# Side-chain replacements in a minibinder against a tail assembly chaperone

Target, a tail assembly chaperone: MTARAHNPRPGVVLEIIRERETQHAVWGEQNHPAGTGPDVMLLGTLSRFSNLRDVAKVHTDIKAHAGKVTFADILVEEVFEALAEEDPAKLRAELIQVAAVAAQWAEAIDRAEAAR

Starting binder: GSHHHNRAKTAEEVKEAMGALERVIKEYQRAIAKSLALMEKNKENSEEYEKLKGEVKTGRALIRISRRLYAQLEEILANN

Modelled complex:
Amino acid sequence: MTARAHNPRPGVVLEIIRERETQHAVWGEQNHPAGTGPDVMLLGTLSRFSNLRDVAKVHTDIKAHAGKVTFADILVEEVFEALAEEDPAKLRAELIQVAAVAAQWAEAIDRAEAAR
Amino acid sequence: GSHHHNRAKTAEEVKEAMGALERVIKEYQRAIAKSLALMEKNKENSEEYEKLKGEVKTGRALIRISRRLYAQLEEILANN
Repeated sequence: MTARAHNPRPGVVLEIIRERETQHAVWGEQNHPAGTGPDVMLLGTLSRFSNLRDVAKVHTDIKAHAGKVTFADILVEEVFEALAEEDPAKLRAELIQVAAVAAQWAEAIDRAEAAR
Repeated sequence: GSHHHNRAKTAEEVKEAMGALERVIKEYQRAIAKSLALMEKNKENSEEYEKLKGEVKTGRALIRISRRLYAQLEEILANN
């Protein structure tokens, strides 16, 4: 028996790979500055990414304490954690977590649909 | 960041979250005051005036949200 008791379903992971292939076919290799960091402002507003991260984290934690957290809450927190990160290695790790939450949510939708 | 844990928050963790919200509120209060002063100086520039008005509106909404979350944390602390 392997230590791998649960894996993302191959269908969602394969769809992500296909989407990346499609993006590359349309746009080619893309190289842009990150645009992230604790002091970066959301869309030119007064709201620094670090502040939005802190508020989103508290919101998600409160809802988790009450047993009412949603996938949307989790995704919003993960996105702002990435957007507030300026260290490239840490940013890369946060982006993997964003992708994993999105995949987890898609898998949950698939399970709910299959249970019909 | 991990936020999927199921353990109950300690009183210290709750107080740290309350402190973070206080800091955020103070920053938005200062930023709103600056935007309001700039709106007064830009009454004749409708594009800049409307931009600043939008910034004030957004900042006030985030203060309102942060105060609501702060009150919820106070309730959690009081029930410990």

All structures and binding outcomes below were predicted from models of the interface, and none was measured.

## Mutant 1: G1N and E55Q

With G1N and E55Q together, the binder was predicted to bind worse than the start, which remained the working design. The backbone of its N-terminal G1 had hydrogen-bonded to target E94 and Q97, while E55 in helix 2 had rested against target L46. The mutant could not be placed reliably on the target, and neither replacement could be singled out.

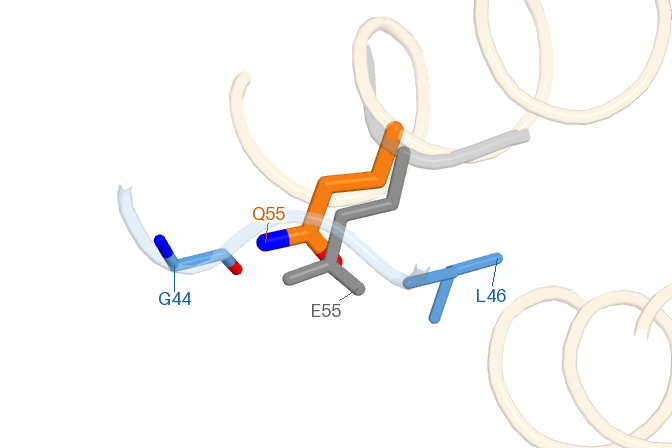
E55Q near target G44 and L46, with the mutant laid onto the earlier pose, the old side chain gray, the new one orange and target residues blue. Dashes in these pictures mark polar contacts in a single prediction; the text counts only contacts that most of the models share.

## Mutant 2: E55N

E55N alone worsened predicted binding and was dropped. It exchanged the glutamate beside target L46 for a shorter, neutral amide. No dependable pose emerged, so contacts could not explain the decline.

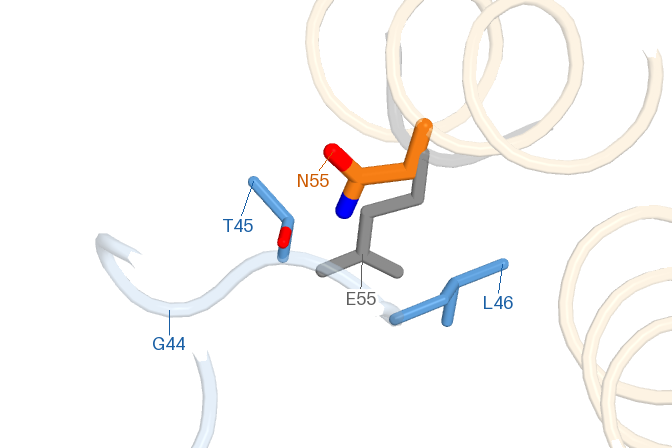
E55N beside target G44, T45 and L46.

## Mutant 3: L21A

The L21A mutant was predicted to bind worse and was set aside. In binder helix 1, L21 had leaned on target V58. The mutant's placement was uncertain, but alanine's methyl group was probably too short to preserve that hydrophobic contact.

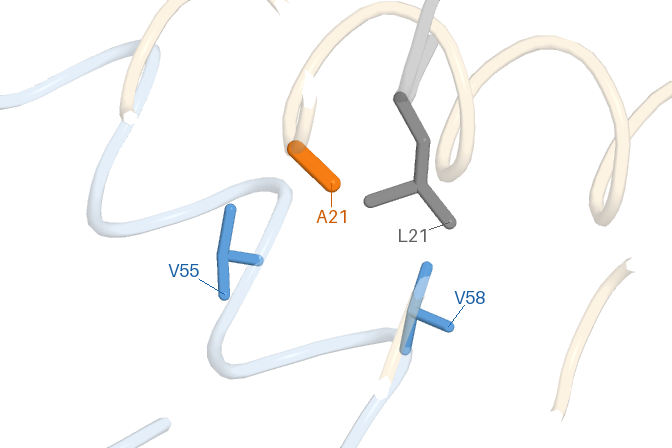
L21A with target V55 and V58.

## Mutant 4: H3F

H3F left predicted binding about the same and was not kept. In the binder's N-terminal loop, H3 had touched target I74, E77 and E78 and hydrogen-bonded to E78. Phenylalanine retained only I74, where a more hydrophobic ring may have offset the lost polar contact.

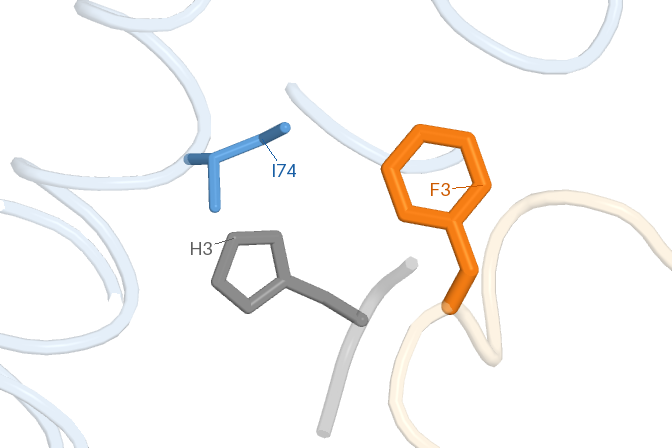
H3F near target I74, with the old binder laid onto the new pose.

## Mutant 5: L62M

L62M was predicted to bind better and became the working design. Leucine at this helix 2 position had contacted target L52, whereas methionine reached both L52 and V55. Its longer, flexible side chain seemed to fit this nonpolar patch more fully.

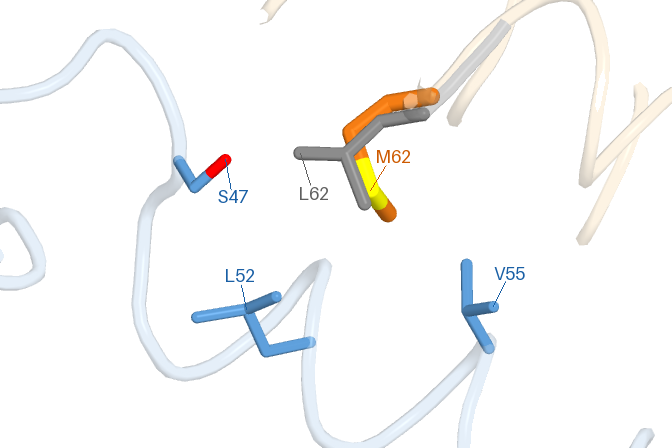
L62M among target S47, L52 and V55.

## Mutant 6: L73R

Predicted binding was far worse with L73R, so leucine stayed. L73, late in binder helix 2, had covered target V58 and I62. The arginine mutant had no reliable pose, plausibly because a long, charged side chain was costly to bury against those hydrophobic residues.

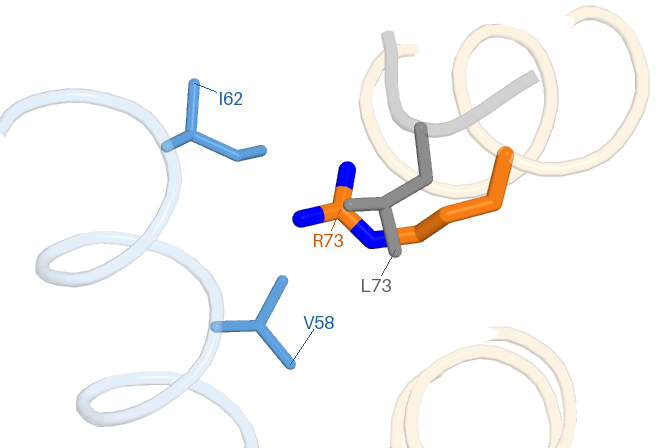
L73R opposite target V58 and I62.

## Mutant 7: E55N

E55N, now made alongside M62, was predicted to bind better and was carried forward. Where glutamate had touched only target L46, asparagine also met T45 and hydrogen-bonded to the backbone of G44. Elsewhere, binder E27 lost its packing against target R48.

An amide can donate a hydrogen bond that a carboxylate cannot, which may have suited this target loop. However, the same replacement had hurt in the starting design, so the benefit appeared to depend on context, for reasons the contacts did not reveal.

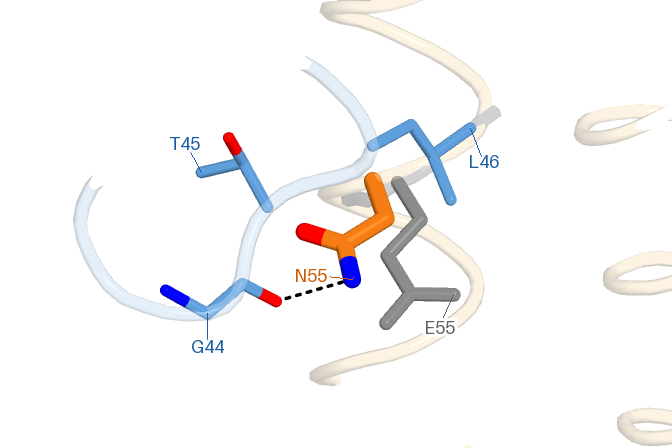
E55N alongside target G44, T45 and L46.

## Mutant 8: Y28F

The Y28F mutant was predicted to bind far worse and was discarded. In binder helix 1, Y28 had lain against target L46 and S47 and hydrogen-bonded to S47. Phenylalanine lacks only the hydroxyl, yet the mutant could not be positioned with confidence, suggesting that this hydrogen bond helped anchor the helix.

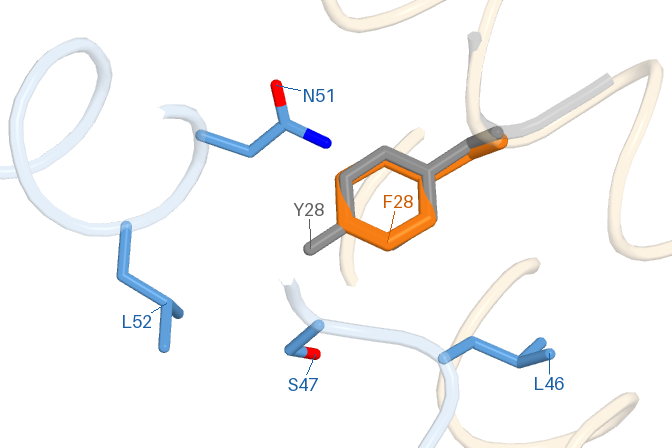
Y28F with target L46, S47, N51 and L52.

## Mutant 9: A8K and E27D

Together, A8K and E27D gave far better predicted binding, and both entered the working design. Binder loop position 8 had no persistent target contact before or after. In helix 1, D27 kept glutamate's salt bridge to target R48, while adding packing against R48 and a hydrogen bond to target N51.

The shorter acid may have held its charge in a better place for both partners. Neither replacement was tested alone, so their shares of the gain remained unknown.

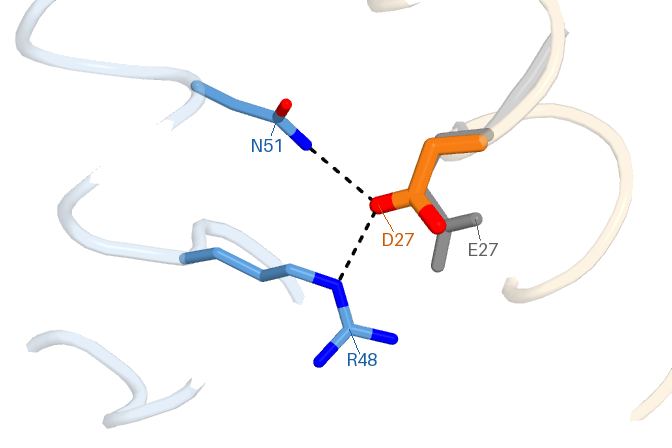
E27D beside target R48 and N51.

## Mutant 10: D27N

D27N was predicted to bind far worse, and aspartate was retained. Asparagine preserved the hydrogen bond to target N51 but lost both the salt bridge and the packing with target R48. Because these side chains are nearly the same size, the negative charge was the likely requirement.

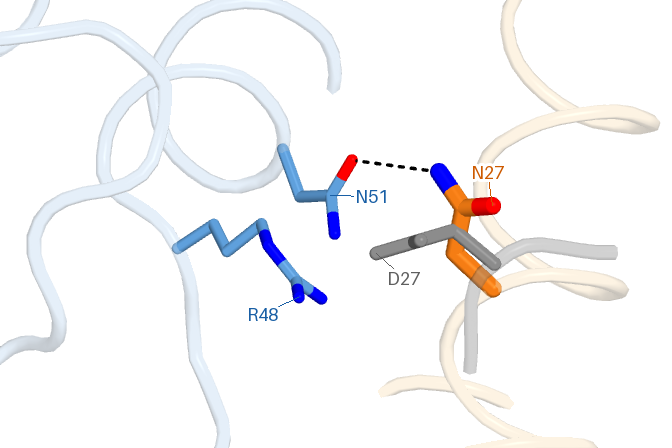
D27N with target R48 and N51.

## Mutant 11: K9L

Predicted binding improved with K9L, which joined the working design. In the binder's N-terminal loop, lysine had formed a salt bridge with target D61. Leucine gave that up but still touched D61, packed against target H65 and hydrogen-bonded to H65 through its own backbone.

Nearby, binder N6 gained contacts with target A64 and G67, including a hydrogen bond to the G67 backbone. A closer fit of the loop may have outweighed the lost charge pair.

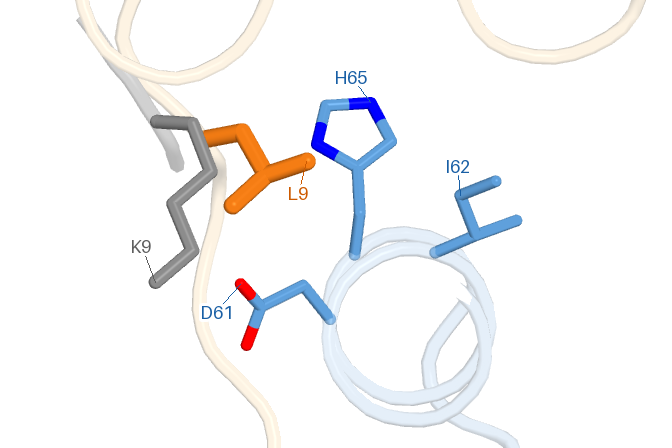
K9L near target D61, I62 and H65.

## Mutant 12: R7W and L69D

The mutant carrying R7W and L69D was predicted to bind far worse, and neither replacement was kept. Binder R7 had made backbone-to-backbone hydrogen bonds with target A64 and H65, but tryptophan only grazed H65. In helix 2, L69 had spanned target V58, H59 and I62, while aspartate reached only I62. Binder S2, H4 and N6 also lost their packing against target E77, I74 and A64, respectively.

A displaced loop, an acid facing a largely nonpolar surface, or both could have been responsible.

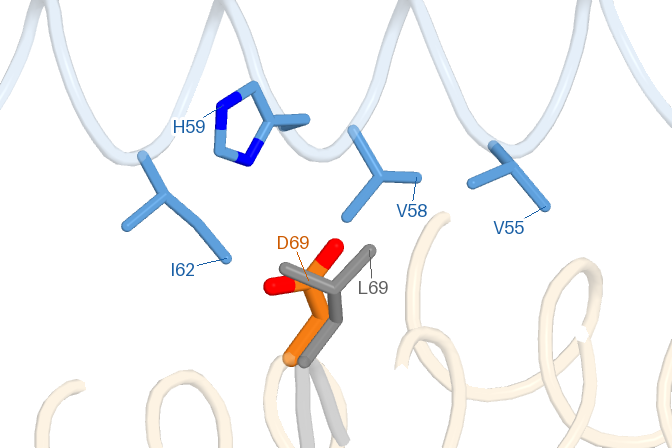
L69D opposite target V55, V58, H59 and I62.

## Mutant 13: K8F

K8F made little difference to predicted binding, so lysine stayed. In the working design, loop residue K8 now touched target H65 and hydrogen-bonded to its backbone. Phenylalanine kept the contact without the bond, suggesting that the bond contributed little or that the ring compensated.

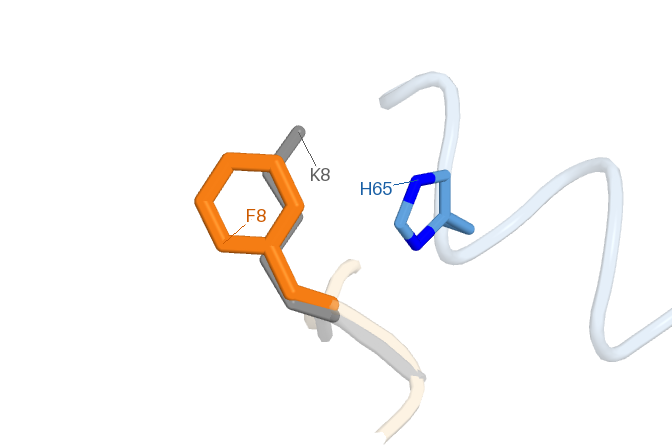
K8F next to target H65.

## Mutant 14: S2R

The S2R mutant was predicted to bind about as well as the working design and was not adopted. Near the binder's N terminus, S2 had touched and hydrogen-bonded to target E77, with a backbone hydrogen bond to E78. Arginine merely brushed target E78 and Q97. These thinner contacts did not explain the unchanged outcome.

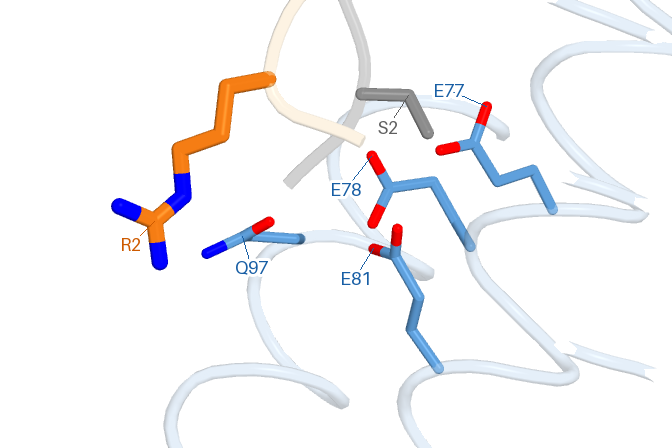
S2R among target E77, E78, E81 and Q97.

## Mutant 15: L73V

With L73V, predicted binding was essentially unchanged, and the working design kept leucine. Valine maintained contact with target I62 but no longer reached V58. Set beside L73R, this suggested that nonpolar character mattered more here than length.

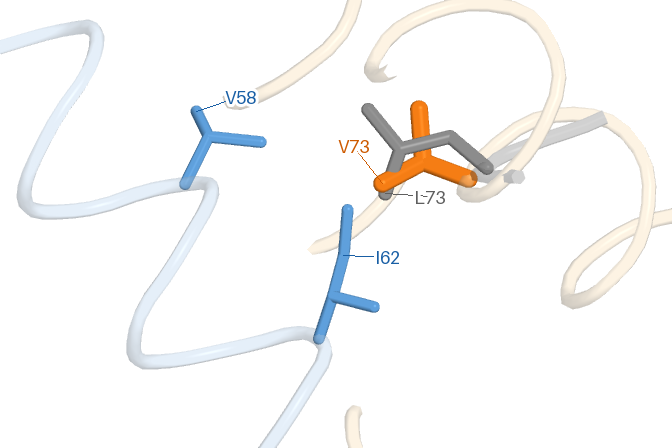
L73V facing target V58 and I62.

## Mutant 16: Y28R

Y28R was predicted to bind worse and was rejected. Arginine lost tyrosine's contacts with target L46 and S47 and brought a positive charge close to target R48. Binder A31 and N55 also lost contact with target L46, and N55 lost its bond to the G44 backbone.

New packing, of binder T58 against target L46 and binder M62 against target S47 and L52, apparently could not compensate. Both replacements at position 28 pointed to a need for tyrosine's hydroxyl-bearing ring.

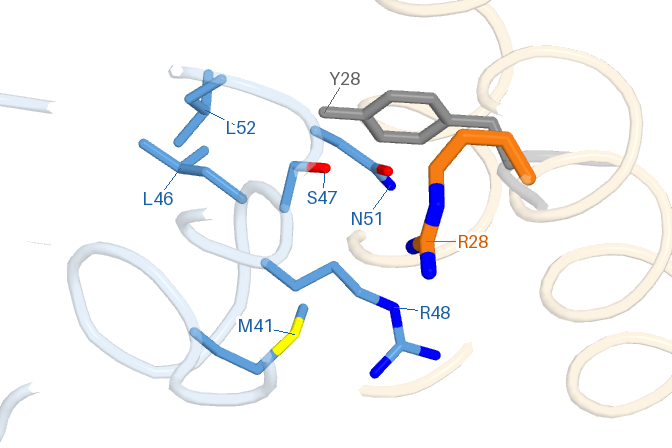
Y28R with target M41, L46, S47, R48, N51 and L52.

## Mutant 17: N6V

Predicted binding worsened with N6V, so asparagine remained. In the binder loop, N6 had nestled against target A64 and G67 and hydrogen-bonded to the backbones of G67, K68 and V69. Valine, whose side chain cannot form hydrogen bonds, touched only G67. Binder S2 lost its packing against target E77 and binder R7 its backbone bond to target A64, suggesting that N6 helped hold the surrounding loop in place.

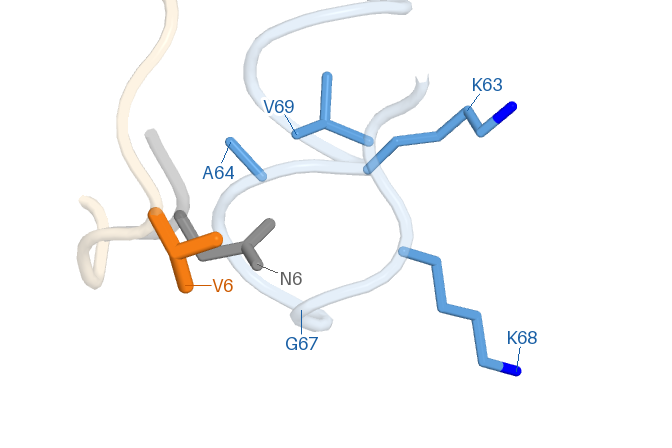
N6V near target K63, A64, G67, K68 and V69.

## Mutant 18: L69H

L69H produced no clear change in predicted binding and was not carried forward. Histidine covered target V58, H59 and I62, just as leucine had. This helix 2 site seemed to tolerate some polarity in a side chain large enough to span the patch.

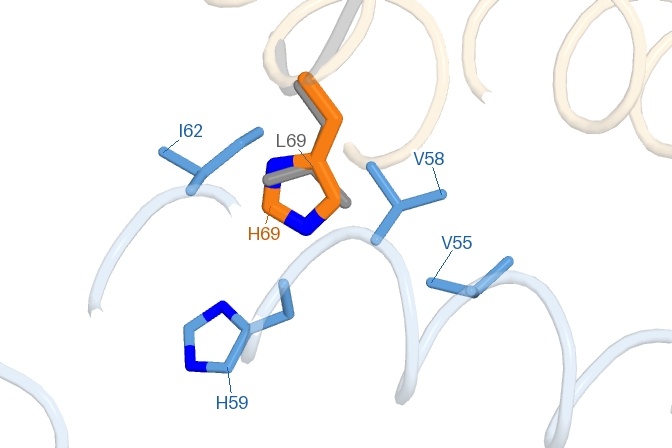
L69H beside target V55, V58, H59 and I62.

## Mutant 19: N55Q

The N55Q mutant was predicted to bind about equally well, leaving the working design as it was. Glutamine kept the hydrogen bond to the target G44 backbone and the contact with L46, but lost T45. Either amide seemed adequate here, although the mutants that placed them in the starting design had both fared worse.

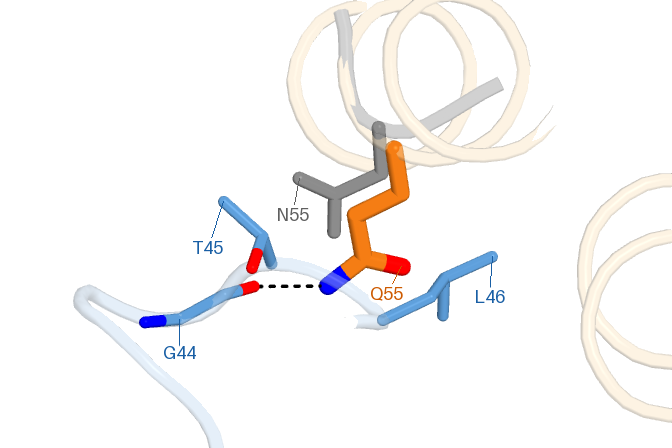
N55Q near target G44, T45 and L46.

## The design with A8K, K9L, E27D, E55N and L62M

Mutant 11 ranked best overall. Its interface was modeled with confidence, and it was predicted to bind far better than the start.

Final binder: GSHHHNRKLTAEEVKEAMGALERVIKDYQRAIAKSLALMEKNKENSEEYEKLKGNVKTGRAMIRISRRLYAQLEEILANN

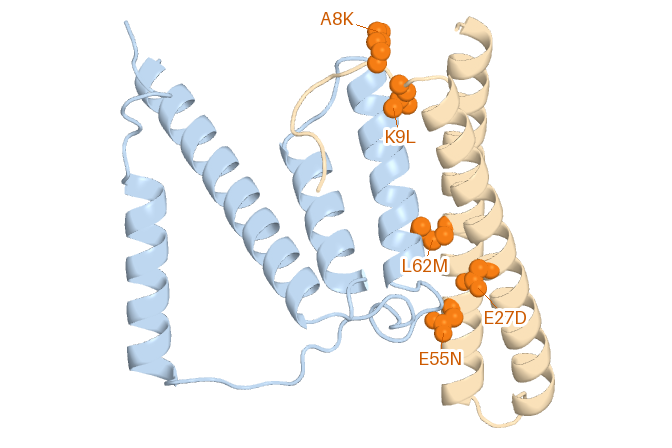
The final complex, with the target pale blue, the binder pale orange and side chains that differ from the start as orange spheres.

## What this target wants from a binder

Around target G44 to N51, the predictions favored specific polar partners: aspartate at binder position 27 for R48 and N51, and tyrosine at 28 for L46 and S47. An amide at binder position 55 suited the G44 backbone, though only in designs carrying M62.

Along the target helix from L52 to I62, they favored mostly nonpolar binder side chains: leucine at 21, methionine at 62, leucine or histidine at 69, and leucine or valine at 73. In the binder's N-terminal loop, they favored asparagine at 6 for the target backbone from G67 to V69, and leucine at 9 for target D61 and H65. Binder positions 2, 3 and 8 tolerated the replacements tried.

The predictions argued against neutralizing binder D27, removing the hydroxyl of Y28, placing a positive charge beside target R48, shortening L21 to alanine or replacing N6 with valine. They also disfavored charge against target V58 and I62, clearly for arginine at binder position 73 and tentatively for aspartate at 69, which was never tested alone.